# Tuning a minibinder against a Chloroflexota NUDIX hydrolase

The target, a NUDIX hydrolase from Chloroflexota: MTDLQSQFPHLFNTTYREPIQMQFELWQTPPQDRLISNVNLVPYIGDKWLIIQVDNIFWELPGGTREPDEPFPETLKRELLEEAGVQLKSITPLGAWHCHSNAPQPYRPHLPHPDFYRYVSYGEVEIVGQPLNPSDAEQVTLVELVTLEEAIRRYKSIGRDDFAELYALTALIRDQKAQSS

The starting 72-residue minibinder: MPIKLTEAQKERLRRKRALLLRMAPAIAFDPEAIEAAGFSPASYLSMGDNEQRRATLRQLAEMAQELLEANE

Predicted structure:
Amino acid sequence: MTDLQSQFPHLFNTTYREPIQMQFELWQTPPQDRLISNVNLVPYIGDKWLIIQVDNIFWELPGGTREPDEPFPETLKRELLEEAGVQLKSITPLGAWHCHSNAPQPYRPHLPHPDFYRYVSYGEVEIVGQPLNPSDAEQVTLVELVTLEEAIRRYKSIGRDDFAELYALTALIRDQKAQSS
Amino acid sequence: MPIKLTEAQKERLRRKRALLLRMAPAIAFDPEAIEAAGFSPASYLSMGDNEQRRATLRQLAEMAQELLEANE
């Protein structure tokens, strides 16, 4: 196996957006709940991958930010139902962006600080409805099941090579785990 | 079939385009501006390094403008 950092540089390269530095790391278990600021999922059904489009253009990674006092599994359940109309059938840890802020305070009072994790898992989902799309929020305009190649193409088409590589890495790891079981 | 946008969708896209253009030259993370525009700050943390981020934000702003023009 070649080095994953060299295969997936847009995902693994350290990113800095003042005052926050972040780097994606592989994780076999979730980070501690109190350190998780965000939860995302790379969702699939069989051999197809689910992607969502926001505001007609923006292919986004499903998931979202924790609310105050909300455990991360509840955040993920809520966001998946709201954004894509899906429920989890399985969940497997993948990794997290480890974020470190050089600011004196978190940008929201309930978020962990100075270290926090944007945690990513992957899992099979079941379609149970439509996106909620409350009128005062960002609008999910498409929810689609596509091939891995198409998911990669969609994310790259809007310059999100990090998310394209995340889906590719997920497929690689899922297939390796299926072979070893 | 051409994409048809409602007036609310056009206004939201104009706001997002304006945000993307404001952010393209910026180095710093500005969660207050992102929230004031009606968007989630977390989506903007991991858009690559500074030069890739600027190119991505400009590309997205151009795509938004093209869609708005198609709906004039």
């Amino acid at each position: 196996m070649t080095d994953l950092q060299s295969q997936f540089p847009h995902l693994f390269n350290t990113t800095y957006r003042e005052p926050i530095q972040m780097q994606f790391e592989l994780w076999q278990t979730p980070p501690q709940d109190r350190l998780i600021s965000n939860v995302n999922l790379v969702p699939y059904i069989g051999d197809k991958w689910l992607i969502i489009q926001v505001d007609n253009i923006f292919w986004e990674l499903p998931g979202g930010t924790r609310e105050p006092d909300e455990p991360f599994p509840e955040t993920l359940k809520r966001e998946l139902l709201e954004e894509a109309g899906v429920q989890l059938k399985s969940i497997t840890p993948l990794g997290a962006w480890h974020c470190h802020s050089n600011a004196p305070q978190p940008y929201r009072p309930h978020l962990p600080h100075p270290d926090f994790y944007r945690y990513v898992s992957y899992g099979e989902v079941e379609i149970v409805g439509q996106p909620l799309n409350p009128s005062d929020a960002e609008q999910v305009t498409l929810v689609e099941l596509v091939t891995l190649e198409e998911a990669i193409r969609r994310y790259k088409s809007i310059g999100r090579d990090d998310f394209a590589e995340l889906y590719a890495l997920t497929a690689l790891i899922r297939d390796q785990k299926a072979q070893s079981s | 079939m051409p994409i048809k946008l409602t007036e609310a969708q056009k206004e939201r896209l104009r706001r997002k385009r304006a945000l993307l253009l404001r952010m393209a030259p910026a180095i710093a993370f500005d969660p207050e501006a992102i929230e004031a525009a009606g968007f989630s700050p977390a989506s903007y943390l991991s858009m690559g390094d500074n030069e890739q981020r600027r190119a991505t934000l400009r590309q997205l702003a151009e795509m938004a403008q093209e869609l708005l023009e198609a709906n004039e």

The binder's first and third helices met a hydrophobic patch formed by target Ile57, Phe58 and Ile158, bordered by the acidic Asp55 and Glu138. Its second helix lay against target Tyr107 and Arg108, while its loops reached target Arg17, Ile20, Met22, Arg118 and Arg160.

Structures and binding changes alike came from a prediction model's assessment of each variant, not from measurement.

## Trial 1: Leu13Gln and Leu67Val

With Leu13Gln in helix 1 and Leu67Val in helix 3, the variant scored far below the starting design. Binder Leu13 had rested on target Ile57, and binder Leu67 on target Asn56. The model could not place the variant reliably. A polar amide probably suits the isoleucine poorly, and valine has less reach than leucine, but their effects could not be separated.

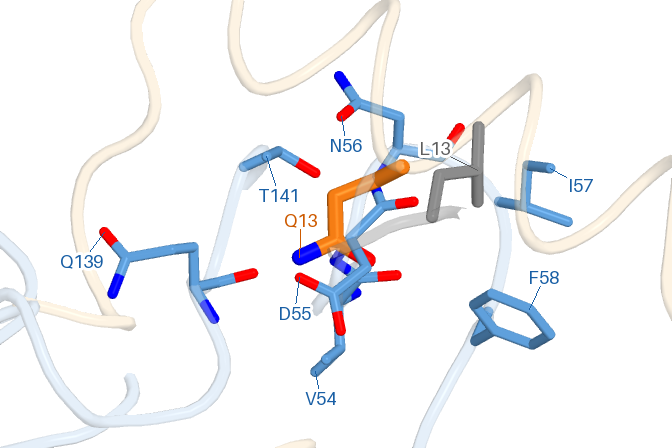
Leu13Gln overlaid on the earlier pose near target Ile57 and Phe58, with the old side chain gray, the new one orange and target residues blue. Dashes in these pictures mark polar contacts in a single prediction; the text follows the consensus of the predictions, so the two can differ.

## Trial 2: Lys16Phe and Gln59Leu

Predicted affinity decreased sharply with Lys16Phe and Gln59Leu. In helix 1, Lys16 had formed salt bridges with target Asp55 and Glu138 while lying against Phe58. In helix 3, Gln59 had hydrogen-bonded to the backbone of target Ser157. Neither hydrophobic replacement can supply those polar interactions, which may explain why no dependable pose emerged.

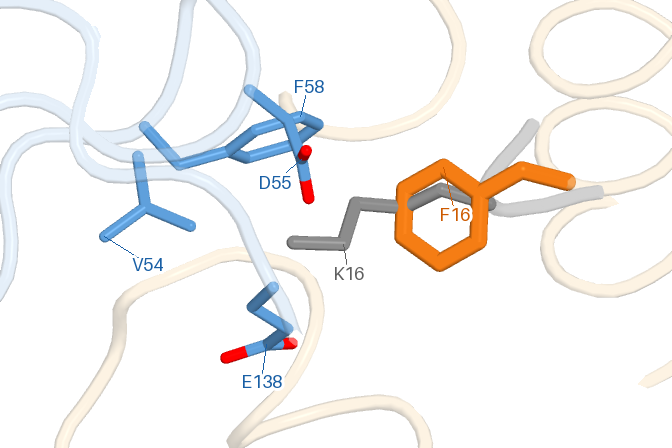
Lys16Phe overlaid on the earlier pose, beside target Asp55, Phe58 and Glu138.

## Trial 3: Arg12Leu and Met47Lys

Arg12Leu with Met47Lys scored far below the start. From helix 1, Arg12 had paired with target Asp55 and hydrogen-bonded to the backbone of Ala137, neither of which leucine's side chain can do. The binder's loop residue Met47 had only grazed target Arg17 and Arg160, where a lysine might be repelled. The variant's placement was uncertain, so both explanations remained inferences.

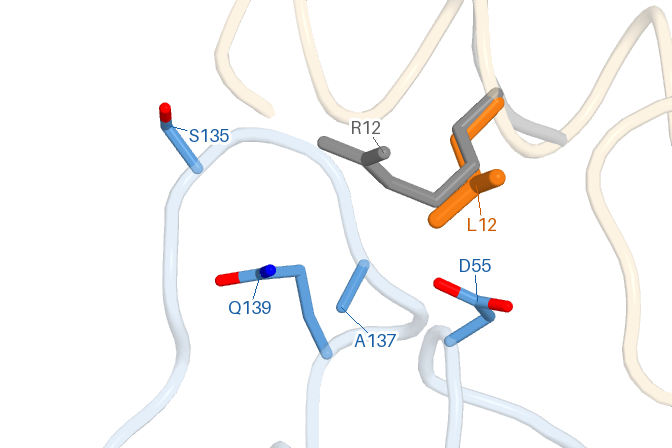
Arg12Leu superimposed on the earlier pose, near target Asp55, Ala137 and Gln139.

## Trial 4: Leu13Gln and Gln59Phe

Combining Leu13Gln with Gln59Phe caused a large decrease in predicted affinity. The binder gave up the leucine against target Ile57 and the amide bonded to target Ser157, and no convincing complex was found. A second loss involving Leu13Gln cast suspicion on it, although it was never tested alone.

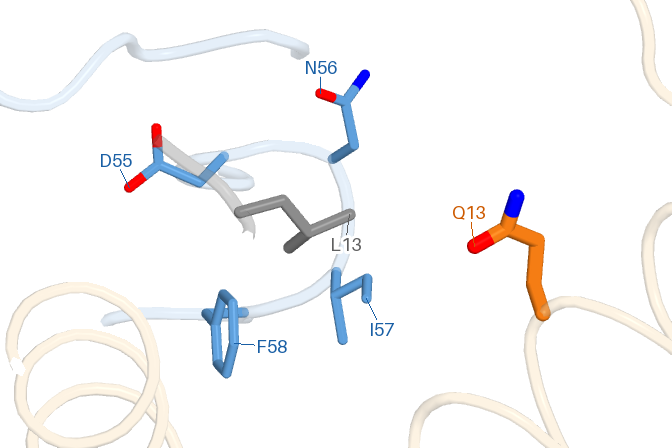
Leu13Gln placed on the earlier pose, alongside target Asn56, Ile57 and Phe58.

## Trial 5: Ala8Lys and Ala42Phe

Ala8Lys with Ala42Phe scored above the start, and both were carried forward in the best design so far. In the binder's central loop, Ala42 had only brushed the target. Phe42 packed against target Asn38 and Phe116, and its backbone hydrogen-bonded to Arg118, suggesting that the ring filled unused space. In helix 1, Lys8 made only slight contact with target Ser135, though a contribution could not be excluded. Elsewhere, binder Glu35 and Ser40 gained hydrogen bonds to target Tyr107 and Glu138, respectively.

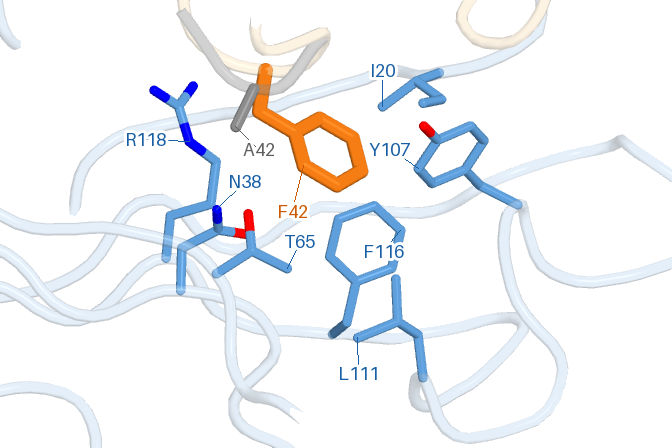
Ala42Phe among target Asn38, Tyr107, Phe116 and Arg118.

## Trial 6: Leu13Met and Asp49Glu

Leu13Met and Asp49Glu together scored far below the best design so far. Both look conservative, yet the model found no trustworthy pose. Flexible methionine may fit target Ile57 less well than leucine. The binder's Asp49 had bonded to target Arg17 through its own backbone, so any harm from glutamate might have come through loop shape.

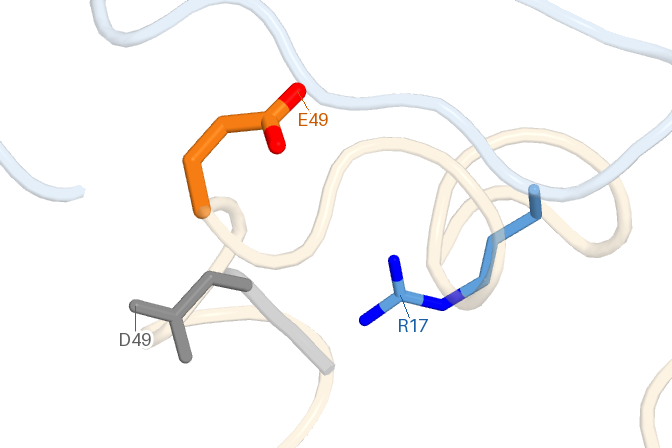
Asp49Glu overlaid on the earlier pose, next to target Arg17.

## Trial 7: Leu5Glu and Lys8Glu

Predicted affinity fell steeply with Leu5Glu and Lys8Glu. Near the binder's N-terminus, Leu5 had leaned on target Asn56, and Lys8 had skimmed target Ser135. The variant could not be positioned with confidence. Added negative charge plausibly suits this region badly, given the target's Asp55, Asp136 and Glu138.

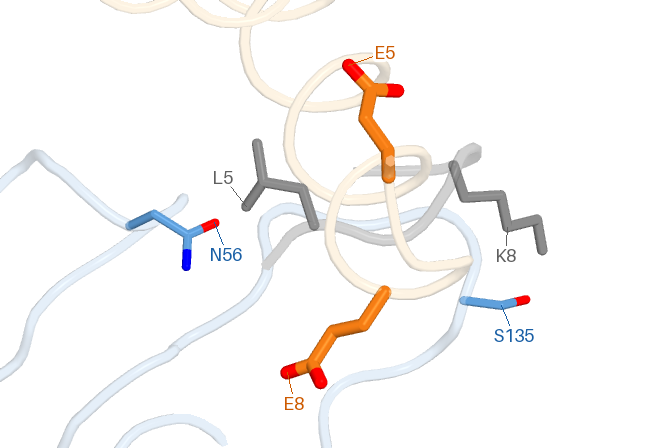
Leu5Glu and Lys8Glu superimposed on the earlier pose, with target Asn56 and Ser135.

## Trial 8: Glu35Arg and Leu67Met

The variant carrying Glu35Arg and Leu67Met scored far below the best design so far. In helix 2, Glu35 had made a salt bridge to target Arg108 and a hydrogen bond to Tyr107, whereas arginine merely lay against the tyrosine. Binder Met67 hardly reached target Asn56, where leucine had packed against both Asn56 and Ile57. Charge reversal and looser packing could each have contributed.

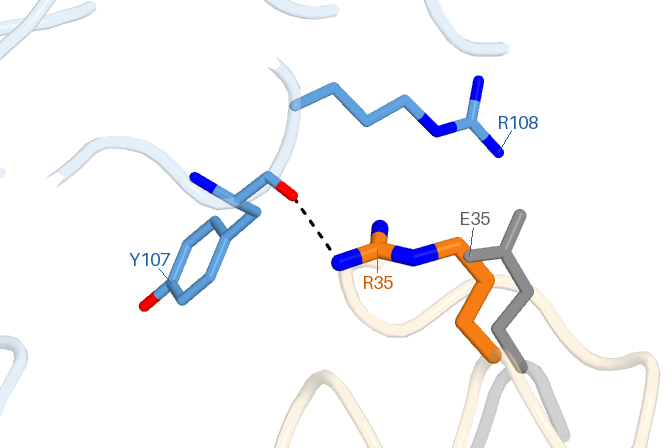
Glu35Arg beside target Tyr107 and Arg108.

## Trial 9: Phe42Leu and Ser43Thr

The loop substitutions Phe42Leu and Ser43Thr decreased predicted affinity. Leu42 still met target Phe116 and also packed against Tyr107 and Arg118, but lost Asn38. Binder Thr43 kept the backbone hydrogen bond to target Arg160, while binder Ser46 lost its own and Ser40 lost its bond to target Glu138. The loop may sit better with the aromatic ring, the smaller serine, or both.

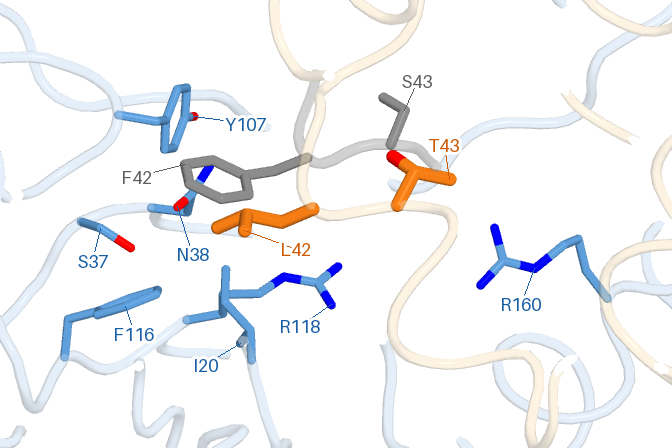
Phe42Leu and Ser43Thr with target Asn38, Phe116, Arg118 and Arg160.

## Trial 10: Ile27Met and Gln52Phe

Ile27Met plus Gln52Phe scored below the best design so far. Methionine lost the loop isoleucine's light touch on target Arg17 and Glu18, while Phe52 in helix 3 settled against target Gly159. Contacts shifted elsewhere too, with binder Phe39 and Ser40 both leaving target Glu138. The added packing apparently did not offset the other changes.

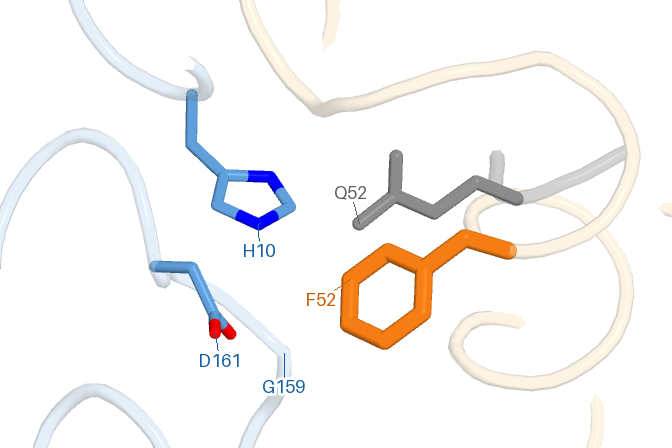
Gln52Phe near target His10, Gly159 and Asp161.

## Trial 11: Pro31Lys and Ser43Asn

Pro31Lys and Ser43Asn brought a large drop in predicted affinity. Lys31 in helix 2 retained proline's contact with target Tyr107 but put a positive charge near Arg108. Binder Asn43 added a hydrogen bond to target Glu60, while binder Ser40 lost its bond to target Glu138. Repulsion, lost proline rigidity or a disturbed loop may have outweighed the new bond.

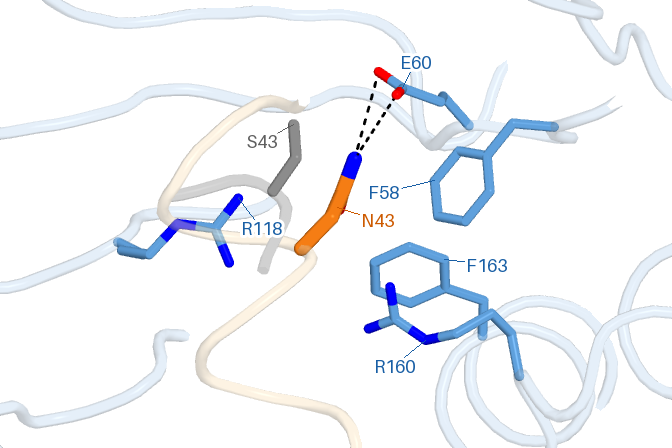
Ser43Asn among target Phe58, Glu60 and Arg160.

## Trial 12: Phe29Arg and Ser43Trp

With Phe29Arg and Ser43Trp, the binder scored far below the best design so far. Its loop residue Phe29 had covered target Ile20 and paired backbone to backbone with Glu18. Arginine exchanged those contacts for a salt bridge to Glu18, probably a poor trade. Binder Trp43 kept only the existing backbone bond to target Arg160, and its neighbor Phe42 lost contact with target Asn38.

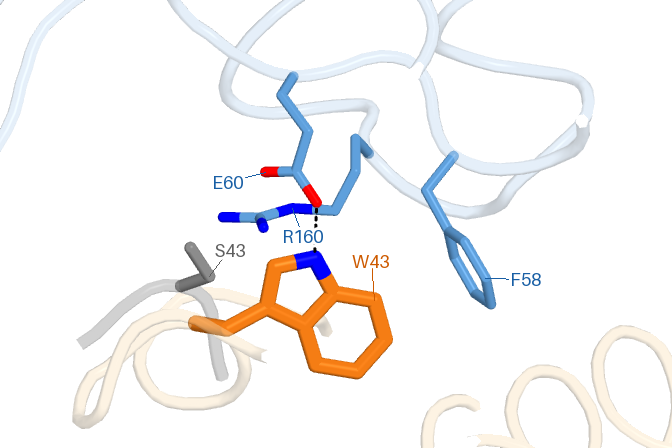
Ser43Trp beside target Phe58, Glu60 and Arg160.

## Trial 13: Lys8Ala and Met63Pro

Predicted affinity decreased greatly when the reversion Lys8Ala accompanied Met63Pro. Binder Met63 had spanned target Ile57 and Ile158, and the variant had no reliable pose. Proline lacks both that reach and the backbone NH needed within a helix. It seemed a likelier cause than removing the lightly engaged lysine, though neither was isolated.

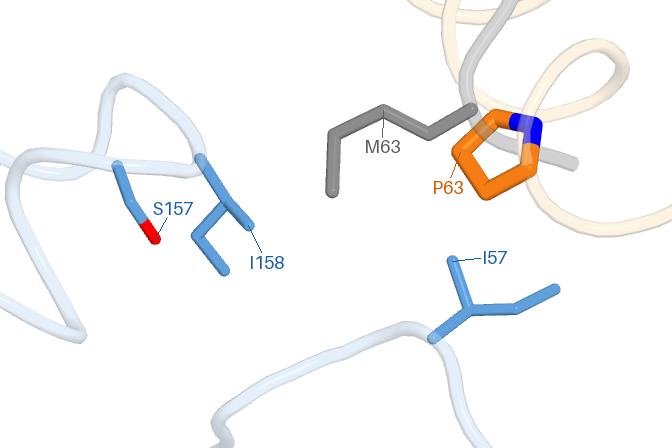
Met63Pro with target Ile57, Ser157 and Ile158.

## Trial 14: Leu5Thr and Met63Val

Leu5Thr paired with Met63Val scored far below the best design so far. The substitutions shortened side chains that had rested on target Asn56 and on target Ile57 and Ile158, leaving the binding geometry unresolved. Valine, like proline, may be too short to bridge the isoleucines, and it favors helices less than methionine does.

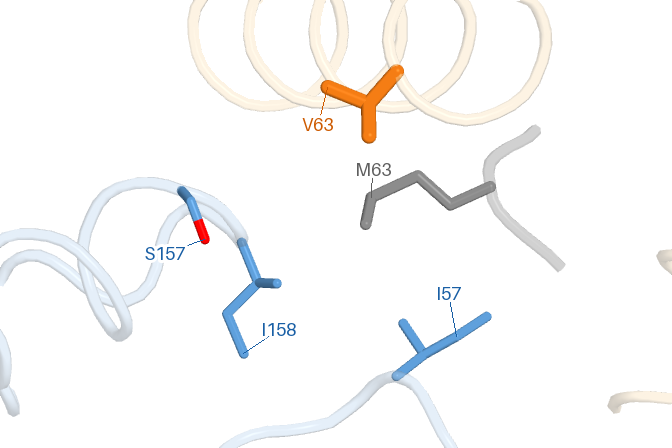
Met63Val overlaid on the earlier pose, near target Ile57, Ser157 and Ile158.

## Trial 15: Glu32Tyr and Ser40Lys

Glu32Tyr and Ser40Lys increased predicted affinity, and both were kept in the new best design so far. In helix 2, Glu32 had scarcely met target Tyr107, whereas tyrosine packed against it and hydrogen-bonded to its backbone. In the loop, Lys40 exchanged serine's bond to target Glu138 for a salt bridge with Glu83 and a hydrogen bond to the backbone of Gly63. Lysine's length and charge seemed well matched to that acidic spot, but either substitution could have driven the gain.

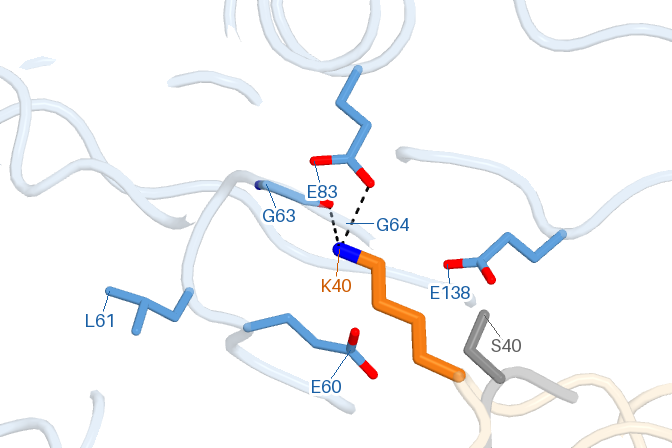
Ser40Lys among target Gly63, Glu83 and Glu138.

## Trial 16: Ile27Val and Gly38Ala

The loop substitutions Ile27Val and Gly38Ala scored far below the best design so far. Valine grazed target Arg17 and Glu18 as isoleucine had, and alanine lost only a faint contact with target Glu138, so local contacts explained little. Farther away, binder Arg12 lost its salt bridge to target Asp55, and binder Phe29 its packing against target Arg17 and Ile20. Glycine may permit a loop shape that alanine resists.

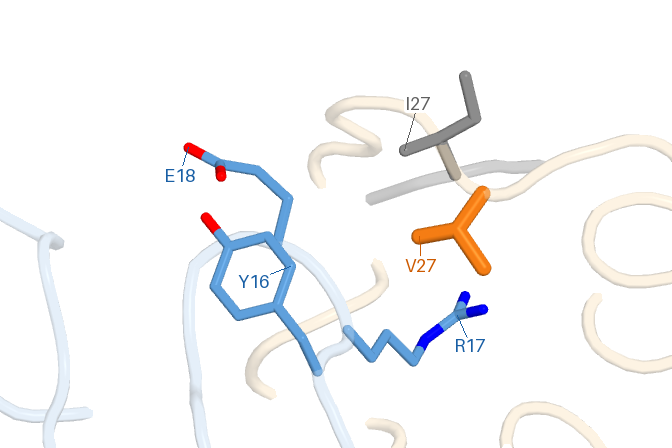
Ile27Val alongside target Tyr16, Arg17 and Glu18.

## Trial 17: Arg17Val and Leu60Gln

Predicted affinity was essentially unchanged by the binder substitutions Arg17Val and Leu60Gln, and neither was kept. Position 17 in helix 1 had no persistent target contact with either side chain. In helix 3, Gln60 stayed against target Phe58 and replaced leucine's packing against Ile158 with a hydrogen bond to its backbone, possibly an even exchange.

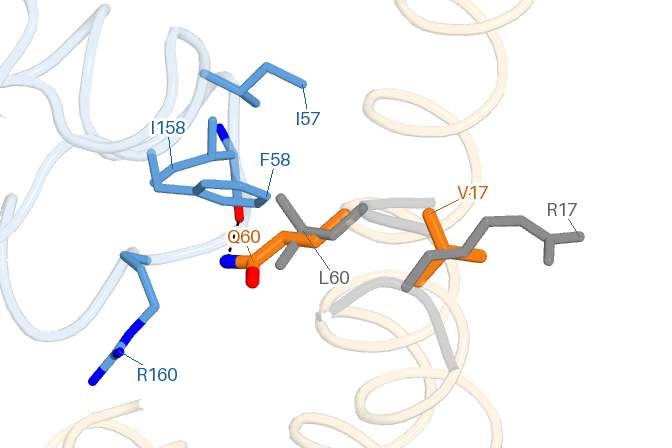
Leu60Gln and Arg17Val with target Ile57, Phe58, Ile158 and Arg160.

## Trial 18: Leu60Gln and Ala64Gly

Leu60Gln with Ala64Gly scored about level with the best design so far, which stayed in place. Gln60 repeated its contacts with target Phe58 and Ile158, while glycine, a helical turn away, only brushed target Ile57, as alanine had. This second neutral result suggested that position 60 tolerates glutamine.

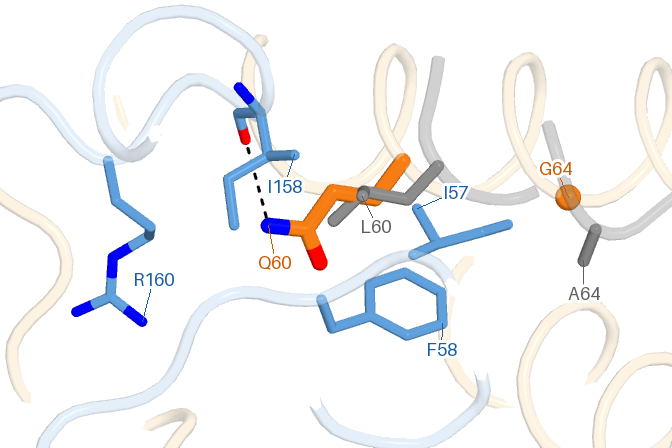
Leu60Gln and Ala64Gly near target Ile57, Phe58 and Ile158.

## The final design and what the target wants

The overall best came from trial 15. It carried Ala8Lys, Glu32Tyr, Ser40Lys and Ala42Phe, and scored far above the start with a confidently predicted interface.

Its sequence: MPIKLTEKQKERLRRKRALLLRMAPAIAFDPYAIEAAGFKPFSYLSMGDNEQRRATLRQLAEMAQELLEANE

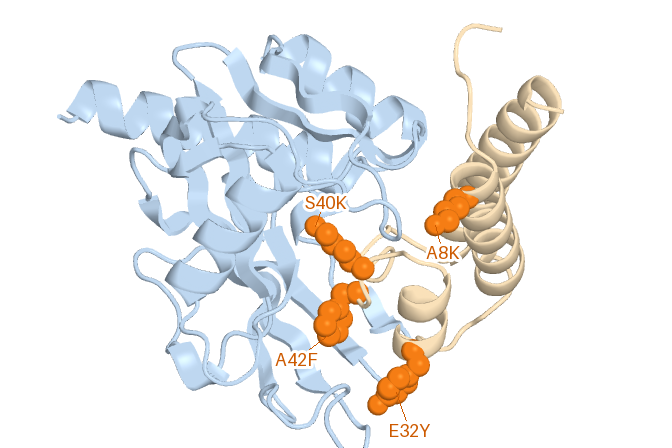
The whole final complex, with the target pale blue, the binder pale orange and side chains that differ from the start as orange spheres.

The predictions favored hydrophobic cover for target Ile57, Phe58 and Ile158, supplied by binder Leu13, Leu20, Phe39, Leu60, Met63 and Leu67, with glutamine tolerated at position 60. Around that patch they favored complementary charges. In the final model, binder Arg12 and Lys16 paired with target Asp55, while binder Lys8, Glu35 and Lys40 paired with target Asp136, Arg108 and Glu83, respectively. They also favored aromatic side chains at binder position 29 against target Arg17 and Ile20, at 32 against target Tyr107, and at 42 against target Asn38 and Phe116.

The predictions disfavored variants with acidic residues at binder positions 5 and 8, hydrophobic replacements at 12, 16 or 59, positive charge near target Arg108, or shorter side chains at 63. They also leaned toward leaving binder Leu13, Ile27, Gly38 and the small Ser43 alone, since even conservative changes there accompanied losses. Because every substitution came with a partner, these single-position preferences remained inferences.